Reshaping a nanobody against a bacterial toxin

How can a binder cover exposed hydrophobic side chains while also satisfying the charges around them? That is the problem posed by this site on the cytotoxic translational repressor of a toxin-antitoxin system from Candidatus Desulfovibrio trichonymphae. A helix presents phenylalanine and leucine among acidic and basic residues, beside a strand and a lysine-rich stretch. Burying any of those charges without a partner generally costs energy.

The target sequence is: MWTVKIHKKVKKTLKAPPVPVQKAVELLTFELRAGGPVAGTWPNYGKLGDNKHHCHLKKGKPAYVAVWLEVKKETQTIEVTYVGTHGKAPY

The starting nanobody (VHH) is: QVQLQESGGGLVQTGGSLRLSCKASGRTFSRMVFAWSRQAPGKQREFVASINLRTGTIYYSGSVKGRFTVSRDNAKETVYLQMNDLKPEDSAVYYCAAFELLDPFFFLPEKDYWGRGTQVTVSS

Predicted structure:
Amino acid sequence: MWTVKIHKKVKKTLKAPPVPVQKAVELLTFELRAGGPVAGTWPNYGKLGDNKHHCHLKKGKPAYVAVWLEVKKETQTIEVTYVGTHGKAPY
Amino acid sequence: QVQLQESGGGLVQTGGSLRLSCKASGRTFSRMVFAWSRQAPGKQREFVASINLRTGTIYYSGSVKGRFTVSRDNAKETVYLQMNDLKPEDSAVYYCAAFELLDPFFFLPEKDYWGRGTQVTVSS
């Protein structure tokens, strides 16, 4: 099983997105805890580097995305580092 | 500390049904989030379903939605997974997990507890 942490910056803003986006984050977090950092069934899922991943959280506009890191290879730890609109994403 | 015991696994034919139970022992049953996951041999573990016992919010993975139902019995401190219309690809070890939350509105777990698993085998 994987440990999923939410970066404190993300925690401060988790309730700001529309409710459907909040629910998508919760579902994504359950899936990451169970199966690890690869979320191939999510819209626009892709790797952004060695241990950095992203996906879209809903279809349509404005686009919301999540970004997460595989923090430690051997400890199976993921950290969600961004949830927000695509235009402000750190990639 | 919370201890989890899964039961109800077994052998069933395609199209059949099983009901899994996750008995929790410890404090705070009604304030937790419970989740089911599963793992088939040689495959990555995958999320199946969850229930937030405080809010009643339920999630299902796409692969089980419409066939599986999660529920609870507060008096027995037990969460259930009703699995209908079972298929061979549902064969796996099924795990129950429980999560203590800081924020009952949003899933931000502070502590995780995991059961040992129960085997489900669906024959052709």

Every structure and outcome here comes from computational prediction, and none from a binding experiment. Numbering runs sequentially along each chain rather than by an antibody scheme, and residues belong to the binder unless identified as the target's. Each design is compared with the parent sequence, the best one found up to that point.

What happens when CDR3 receives Asp103Gly, Phe105Leu and Leu108Val? The design is less likely to bind, by the model, and is set aside. In the parent sequence, Asp103 forms a salt bridge with target Lys15, Leu108 rests against target Ile6 and Leu14, and Phe105 makes only glancing contact. Removing a charge and shortening the leucine may weaken this patch, but the variant cannot be placed reliably.

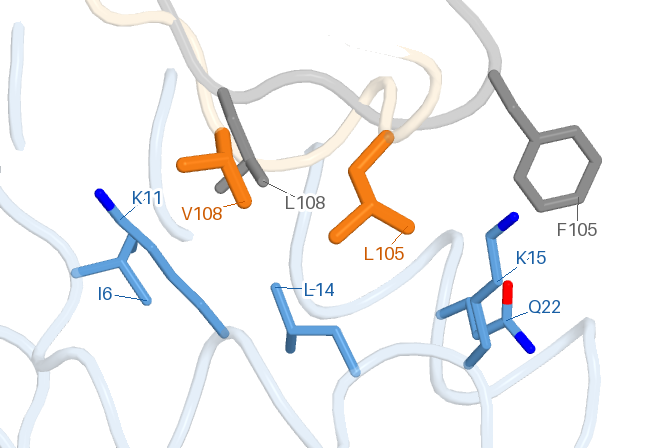
Leu108Val and Phe105Leu, with old side chains in gray and new ones in orange, near target Ile6, Leu14 and Lys15 in blue. These views use one predicted model apiece and draw its polar contacts as dashes; the text goes by what most predictions agree on, which may be fewer bonds.

How do Thr55Ser, Leu108Glu and Pro109Asp fare? They are computed to be strongly unfavorable and are dropped. Thr55 has no lasting contact, whereas Leu108 meets the target's hydrophobic side chains and Pro109 lies against target Arg33. Losing proline's rigidity could unsettle CDR3, although no dependable pose is available to confirm this.

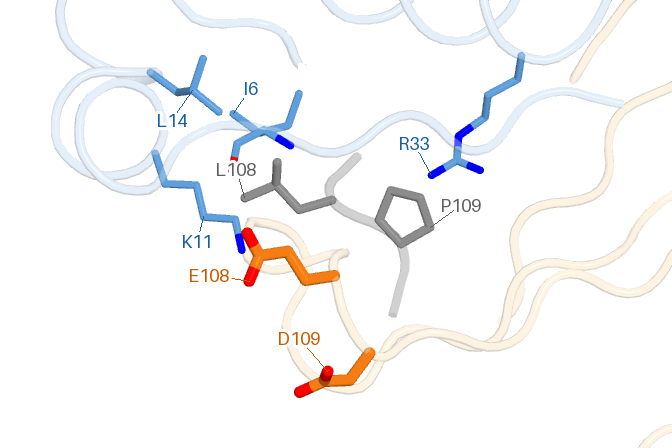
Leu108Glu and Pro109Asp overlaid on the earlier pose, with target Ile6, Leu14 and Arg33.

What follows from Ser50Gly, Asn52Lys and Pro104Glu? This design is predicted to bind much more tightly and becomes the parent sequence. Two positions that had no steady partner now form salt bridges: Lys52 in CDR2 with target Glu26, and Glu104 in CDR3 with target Lys15. Gly50 gives up most of serine's contact with target Phe30. Asp103 also loses its salt bridge, and Phe107 its backbone hydrogen bond to target Glu26. The new charge pairs plausibly outweigh these losses, though no edit is tested alone.

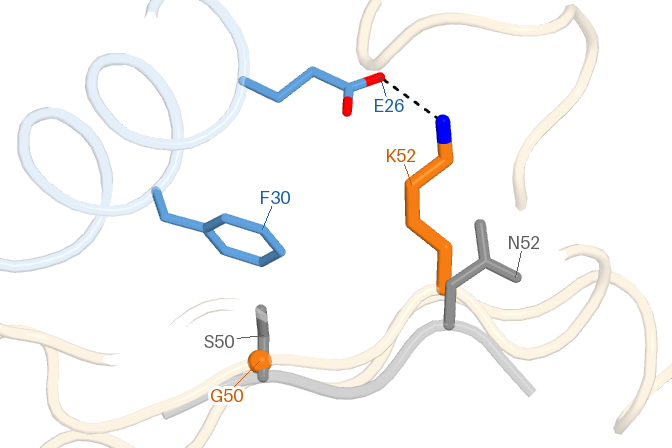
Ser50Gly and Asn52Lys beside target Glu26 and Phe30.

What is the effect of Val33Met, Phe99Ala and Phe107Tyr? The modelled interface deteriorates sharply, so the parent sequence stands. Met33 touches target Phe30 as valine did, but Ala99 loses the ring's contact with target Arg33. Residue 107 moves from target Ile6 to that arginine. Lost packing and extra bulk at position 33 may both contribute.

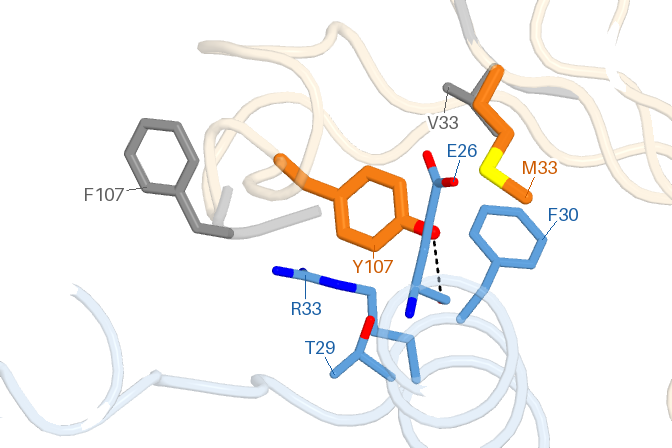
Phe107Tyr and Val33Met near target Phe30 and Arg33, with the old binder overlaid on the new pose.

Do Tyr59Phe, Ala97Leu and Glu110Tyr change the prediction? They make binding far less likely, by the model, and are rejected. Tyr59 in CDR2 lies across target Lys23, Glu26, Leu27 and Phe30 and hydrogen-bonds to the glutamate. Phenylalanine, lacking the hydroxyl, retains only the hydrophobic partners. Neither Leu97 nor Tyr110 steadily engages the target, which makes position 59 the leading suspect.

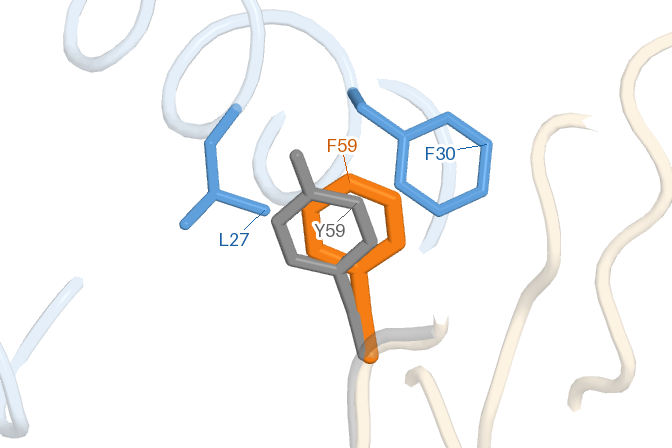
Tyr59Phe against target Leu27 and Phe30, with the old binder overlaid on the new pose.

What comes of Phe105Leu, Phe106Trp and Glu110Arg? The design is predicted to bind much more weakly and is discarded. Leu105 loses phenylalanine's contacts with target Leu14 and Lys15. The larger ring at 106 keeps target Glu26 but trades target Phe30 for Gln22, while Arg110 finds no partner. Reduced hydrophobic burial is a reasonable explanation.

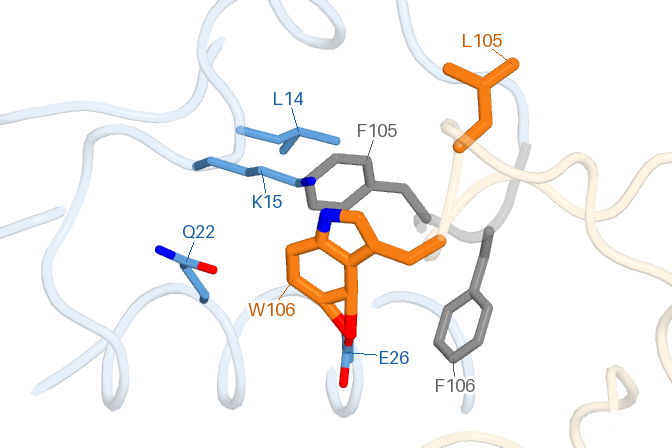
Phe106Trp and Phe105Leu near target Leu14, Lys15, Gln22 and Glu26, with the old binder overlaid on the new pose.

How does the interface respond to Val33Leu, Tyr59Phe and Glu104Gln? The combination is computed to be highly unfavorable and is not kept. The hydroxyl that bonds to target Glu26 and the charge that pairs with target Lys15 both disappear, while the side chain facing target Phe30 grows. Any of these could matter, since the new pose is uncertain.

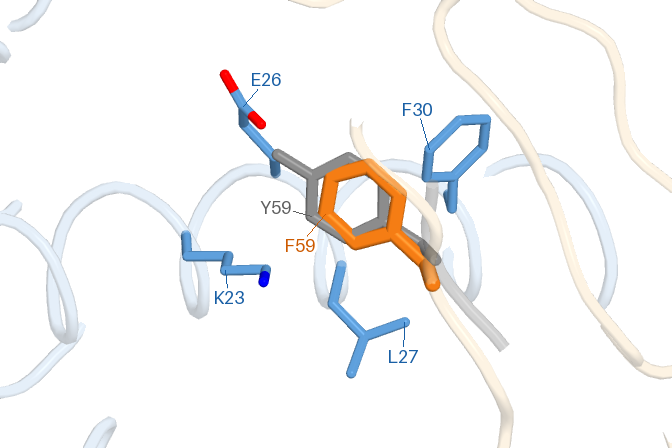
Tyr59Phe beside target Lys23, Glu26, Leu27 and Phe30.

What if Tyr59Phe comes with Phe99Lys and Phe105Leu? Predicted binding is far weaker, and the parent sequence remains. Where Phe99 touched target Arg33, Lys99 brings a like charge close to it and pairs with target Glu26. The binder shifts, moving Phe59 to target Thr41 and pulling framework Phe47 off target Leu27 and Phe30. Leu105 keeps only faint contacts. The new salt bridge apparently cannot repay the disrupted packing.

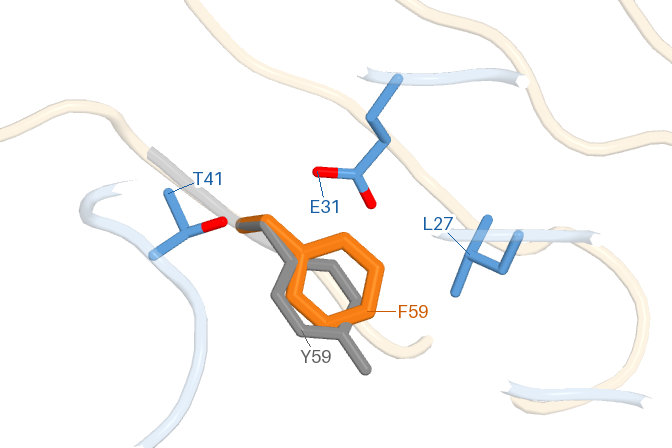
Tyr59Phe with target Leu27, Glu31 and Thr41, with the old binder overlaid on the new pose.

Where do Phe107Asp, Leu108Asp and Asp112Gln lead? The modelled interface improves, and all three edits enter the parent sequence. Residue 107 exchanges packing against target Ile6 for a salt bridge with target Lys11. Residue 108, which only brushed target Val4, now meets target Lys5 and hydrogen-bonds to the target's Ile6 backbone. Gln112 gives up a salt bridge with target Arg33. Acidic side chains seem to suit this lysine-rich edge when the loop can place them there.

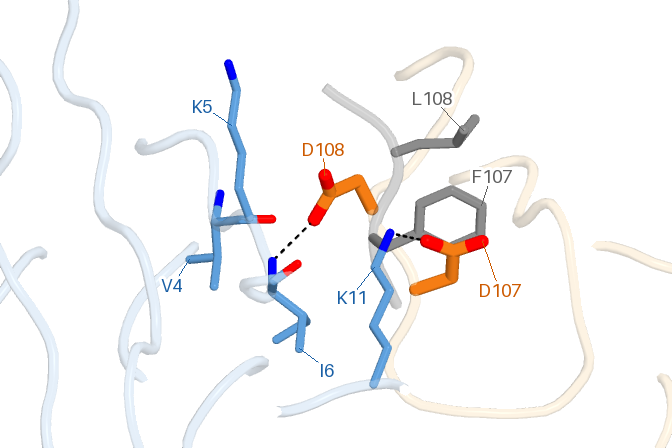
Phe107Asp and Leu108Asp alongside target Val4, Lys5, Ile6 and Lys11.

What do Ala35Lys, Glu104Val and Phe105Leu do? The design is much less likely to bind, by the model, and goes no further. Ala35 in CDR1 sits against target Phe30, while Glu104 and Phe105 both engage target Lys15. Valine cannot keep the salt bridge, and lysine at 35 may be costly to bury. Without a trustworthy pose, the cause stays tentative.

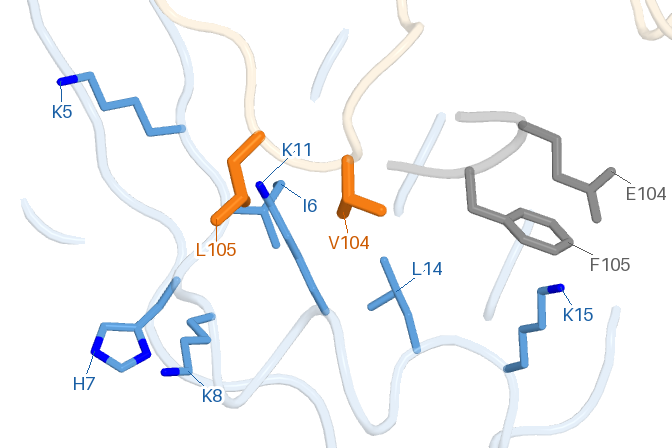
Phe105Leu and Glu104Val overlaid on the earlier pose, near target Lys11, Leu14 and Lys15.

How do Phe34Leu, Tyr59Leu and Asp108Asn compare with the parent sequence? The modelled interface deteriorates greatly, and the edits are dropped. Leu59 still touches the helix but loses target Lys23 and the hydrogen bond to target Glu26. Neutral Asn108 keeps its backbone bond but leaves target Lys5. Phe34 had little contact to lose, so the other two edits are likelier causes.

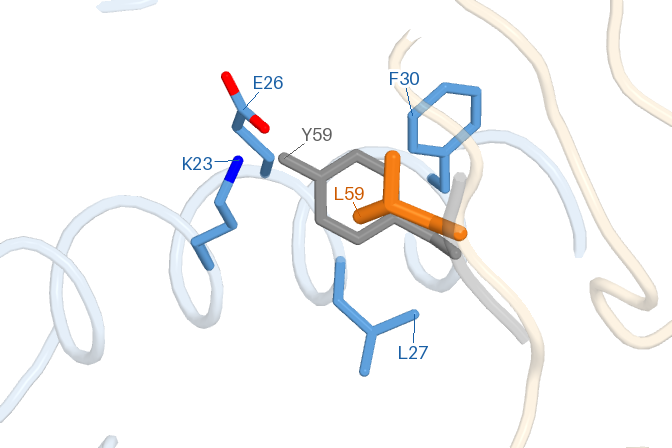
Tyr59Leu facing target Lys23, Glu26, Leu27 and Phe30.

What results from Met32Leu, Ala35Glu and Phe106Glu? These edits are computed to be favorable and are carried forward. Phe106 lay among target Leu14, Gln22, Val25 and Glu26. Glu106 instead meets target Lys5, hydrogen-bonds to the target's Ile6 backbone and pairs with target Lys11. Asp107 leaves that lysine and bonds to the backbone of target Val4. Glu35 keeps contact with target Phe30 and adds a hydrogen bond to the target's Ala34 backbone, while residue 32 stays uninvolved. The gain may come from this reorganized polar network.

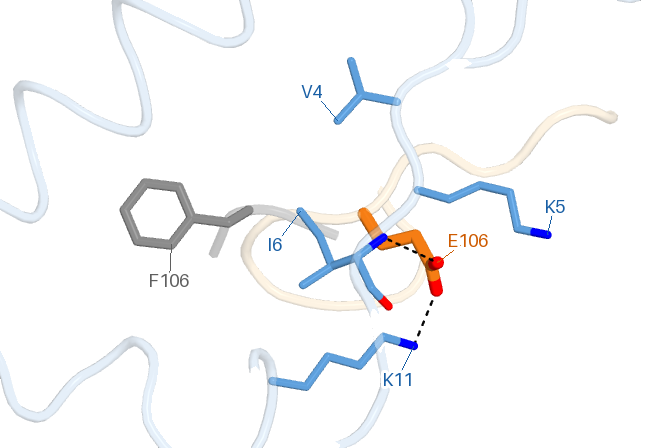
Phe106Glu near target Val4, Lys5, Ile6 and Lys11, with the old binder overlaid on the new pose.

How does a design with Glu35Leu, Phe105Leu and Asp107Glu perform? Predicted binding is about the same, and the parent sequence is retained. Leu35 replaces a hydrogen bond with packing against target Met1 and Ala34, still touching target Phe30. Leu105 keeps target Ile6 and Leu14. Glu107 preserves a bond to the target's Val4 backbone and aspartate's salt bridge with target Arg33. The exchanges appear to balance.

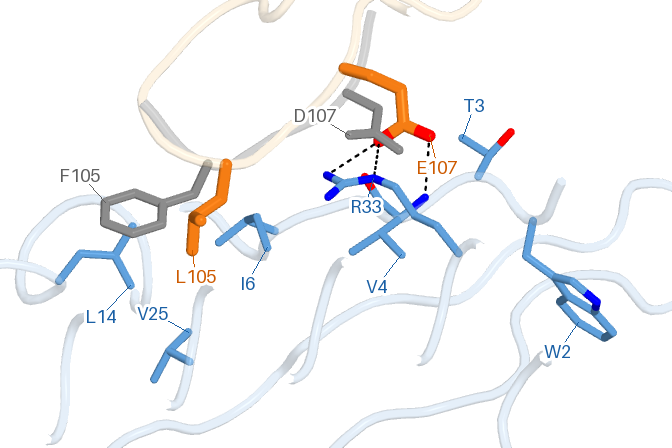
Phe105Leu and Asp107Glu among target Val4, Ile6, Leu14 and Arg33.

What if Asp107Glu accompanies Val33Phe and Pro109Thr? The design is predicted to bind far more weakly and is set aside. Phe33 still touches target Phe30, but the binder shifts. Glu107 loses its partners, Glu104 its salt bridge, and Phe105 its hold on target Leu14 and Lys15. Because Glu107 is tolerated in the previous design, bulk at 33 or a looser loop without Pro109 seems more likely responsible.

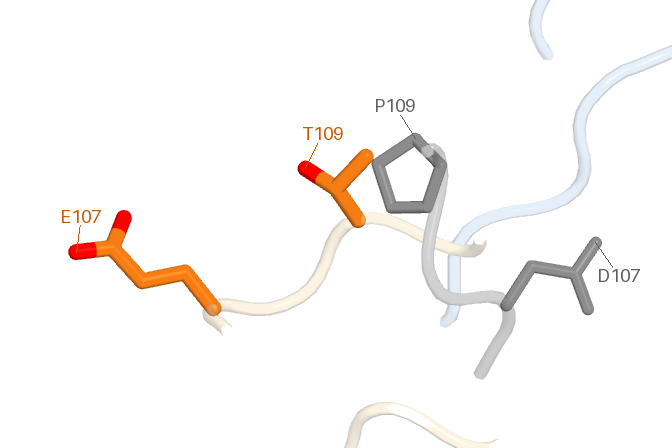
Asp107Glu and Pro109Thr, with the old binder overlaid on the new pose.

What is the outcome of Val33Leu, Glu104Trp and Asp107Trp? They are computed to be very unfavorable and are rejected. Leu33 stays on target Phe30. Trp104 lies against target Leu14 and Lys15 but cannot form a salt bridge, and Trp107 trades the bonds to target Val4 and Arg33 for contact with target Ile6. Large rings seem a poor substitute for these polar links, though position 33 may share the blame.

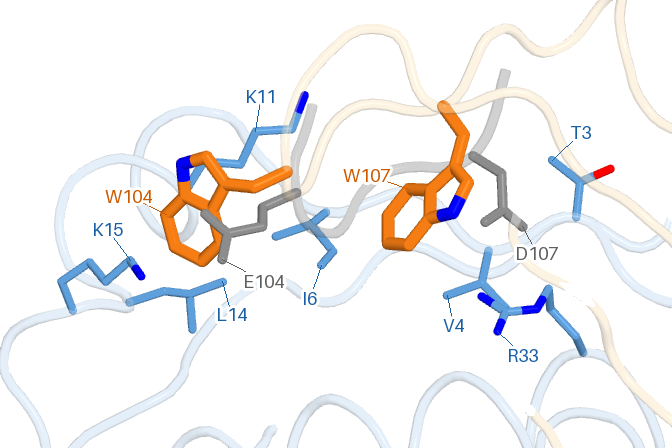
Asp107Trp and Glu104Trp near target Val4, Ile6, Lys15 and Arg33.

How do Phe34Leu, Asp103Leu and Asp107Tyr affect the complex? The modelled interface deteriorates, leaving the parent sequence in place. Asp103 pairs with target Lys11 in that sequence, and leucine loses the contact. Tyr107 touches target Arg33 without the salt bridge or the bonds to target Val4. Residue 34 is peripheral, so losing two acids together is the plausible cost.

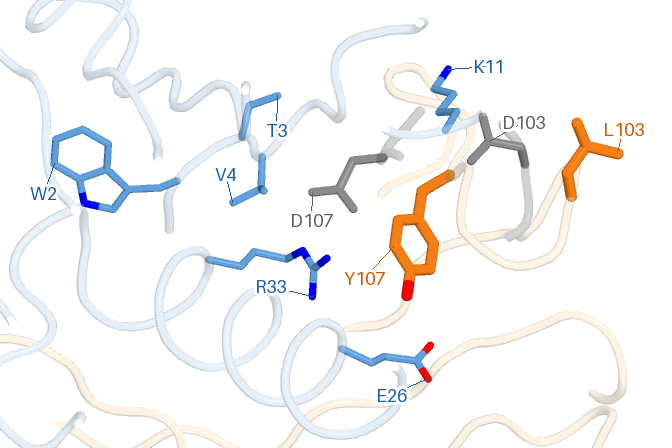
Asp107Tyr and Asp103Leu with target Val4, Lys11 and Arg33.

What do Phe34Val, Glu35Ala and Glu104Asp bring? The design is about as likely to bind, by the model, and is not adopted. Asp104 keeps the salt bridge with target Lys15, suggesting that charge matters more than length here. Ala35 still meets target Phe30 but lacks glutamate's hydrogen bond, and Val34 gives up only a faint contact.

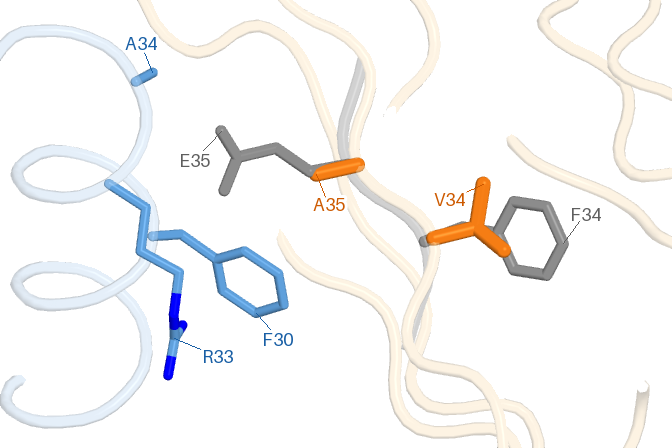
Glu35Ala and Phe34Val beside target Phe30, Arg33 and Ala34.

What happens with Phe99Ile, Leu101Ser and Asp107Leu? Predicted binding is essentially unchanged, and the parent sequence stays. Ile99 loses contact with target Met1, Phe30 and Arg33, and Ser101 loses a slight touch on that arginine. Leu107 still meets the arginine but forms none of aspartate's bonds. Glu35 gains a salt bridge with target Arg33, which may compensate, but the contacts do not fully explain this tolerance.

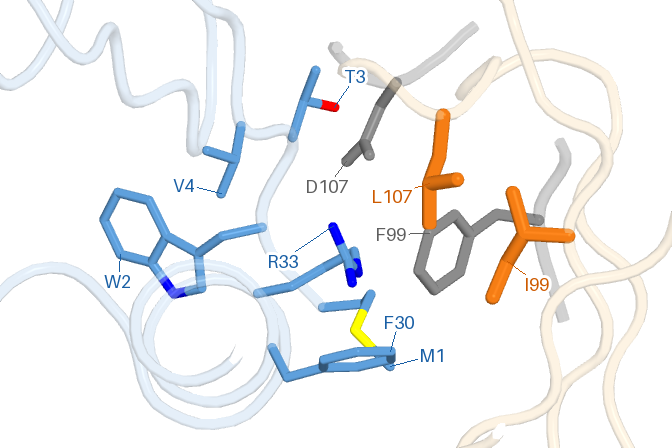
Asp107Leu and Phe99Ile near target Met1, Val4, Phe30 and Arg33.

The best design overall carries Met32Leu, Ala35Glu, Ser50Gly, Asn52Lys, Pro104Glu, Phe106Glu, Phe107Asp, Leu108Asp and Asp112Gln. It is predicted to bind much more tightly than the starting nanobody, with a confidently modelled interface.

Its sequence is: QVQLQESGGGLVQTGGSLRLSCKASGRTFSRLVFEWSRQAPGKQREFVAGIKLRTGTIYYSGSVKGRFTVSRDNAKETVYLQMNDLKPEDSAVYYCAAFELLDEFEDDPEKQYWGRGTQVTVSS

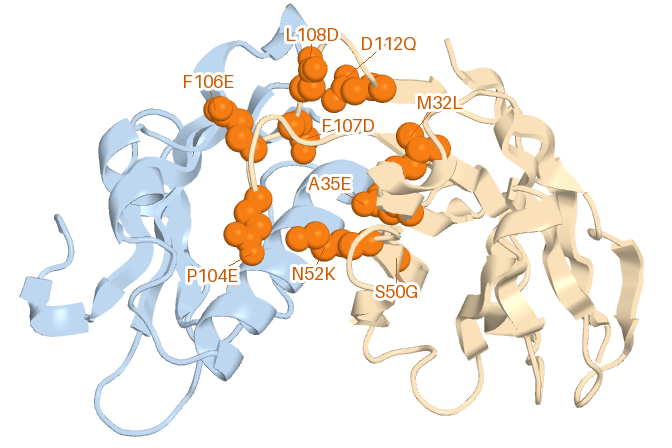
The whole final complex, with the target in pale blue, the binder in pale orange and the changed side chains as orange spheres.

The predictions favor a binder that covers target Leu27 and Phe30 and matches the surrounding charges. Val33, Phe47 and Tyr59 supply the cover, while the Tyr59 hydroxyl and a lysine at 52 satisfy target Glu26. In CDR3 they favor acids: at 104 for target Lys15, at 103 and 106 for target Lys11, and at 106 and 107 for the backbone of the target's strand. Among these, a hydrophobic residue at 105 reaches target Ile6 and Leu14. There is some latitude, as position 35 accepts alanine, leucine or glutamate, and 107 accepts glutamate or leucine in certain combinations.

The predictions argue against replacing Tyr59, enlarging Val33, removing the charge at 104, replacing Pro109, or placing lysine at 35 or 99. Every edit is tested alongside others, so the first three warnings, which recur most often, are the best supported.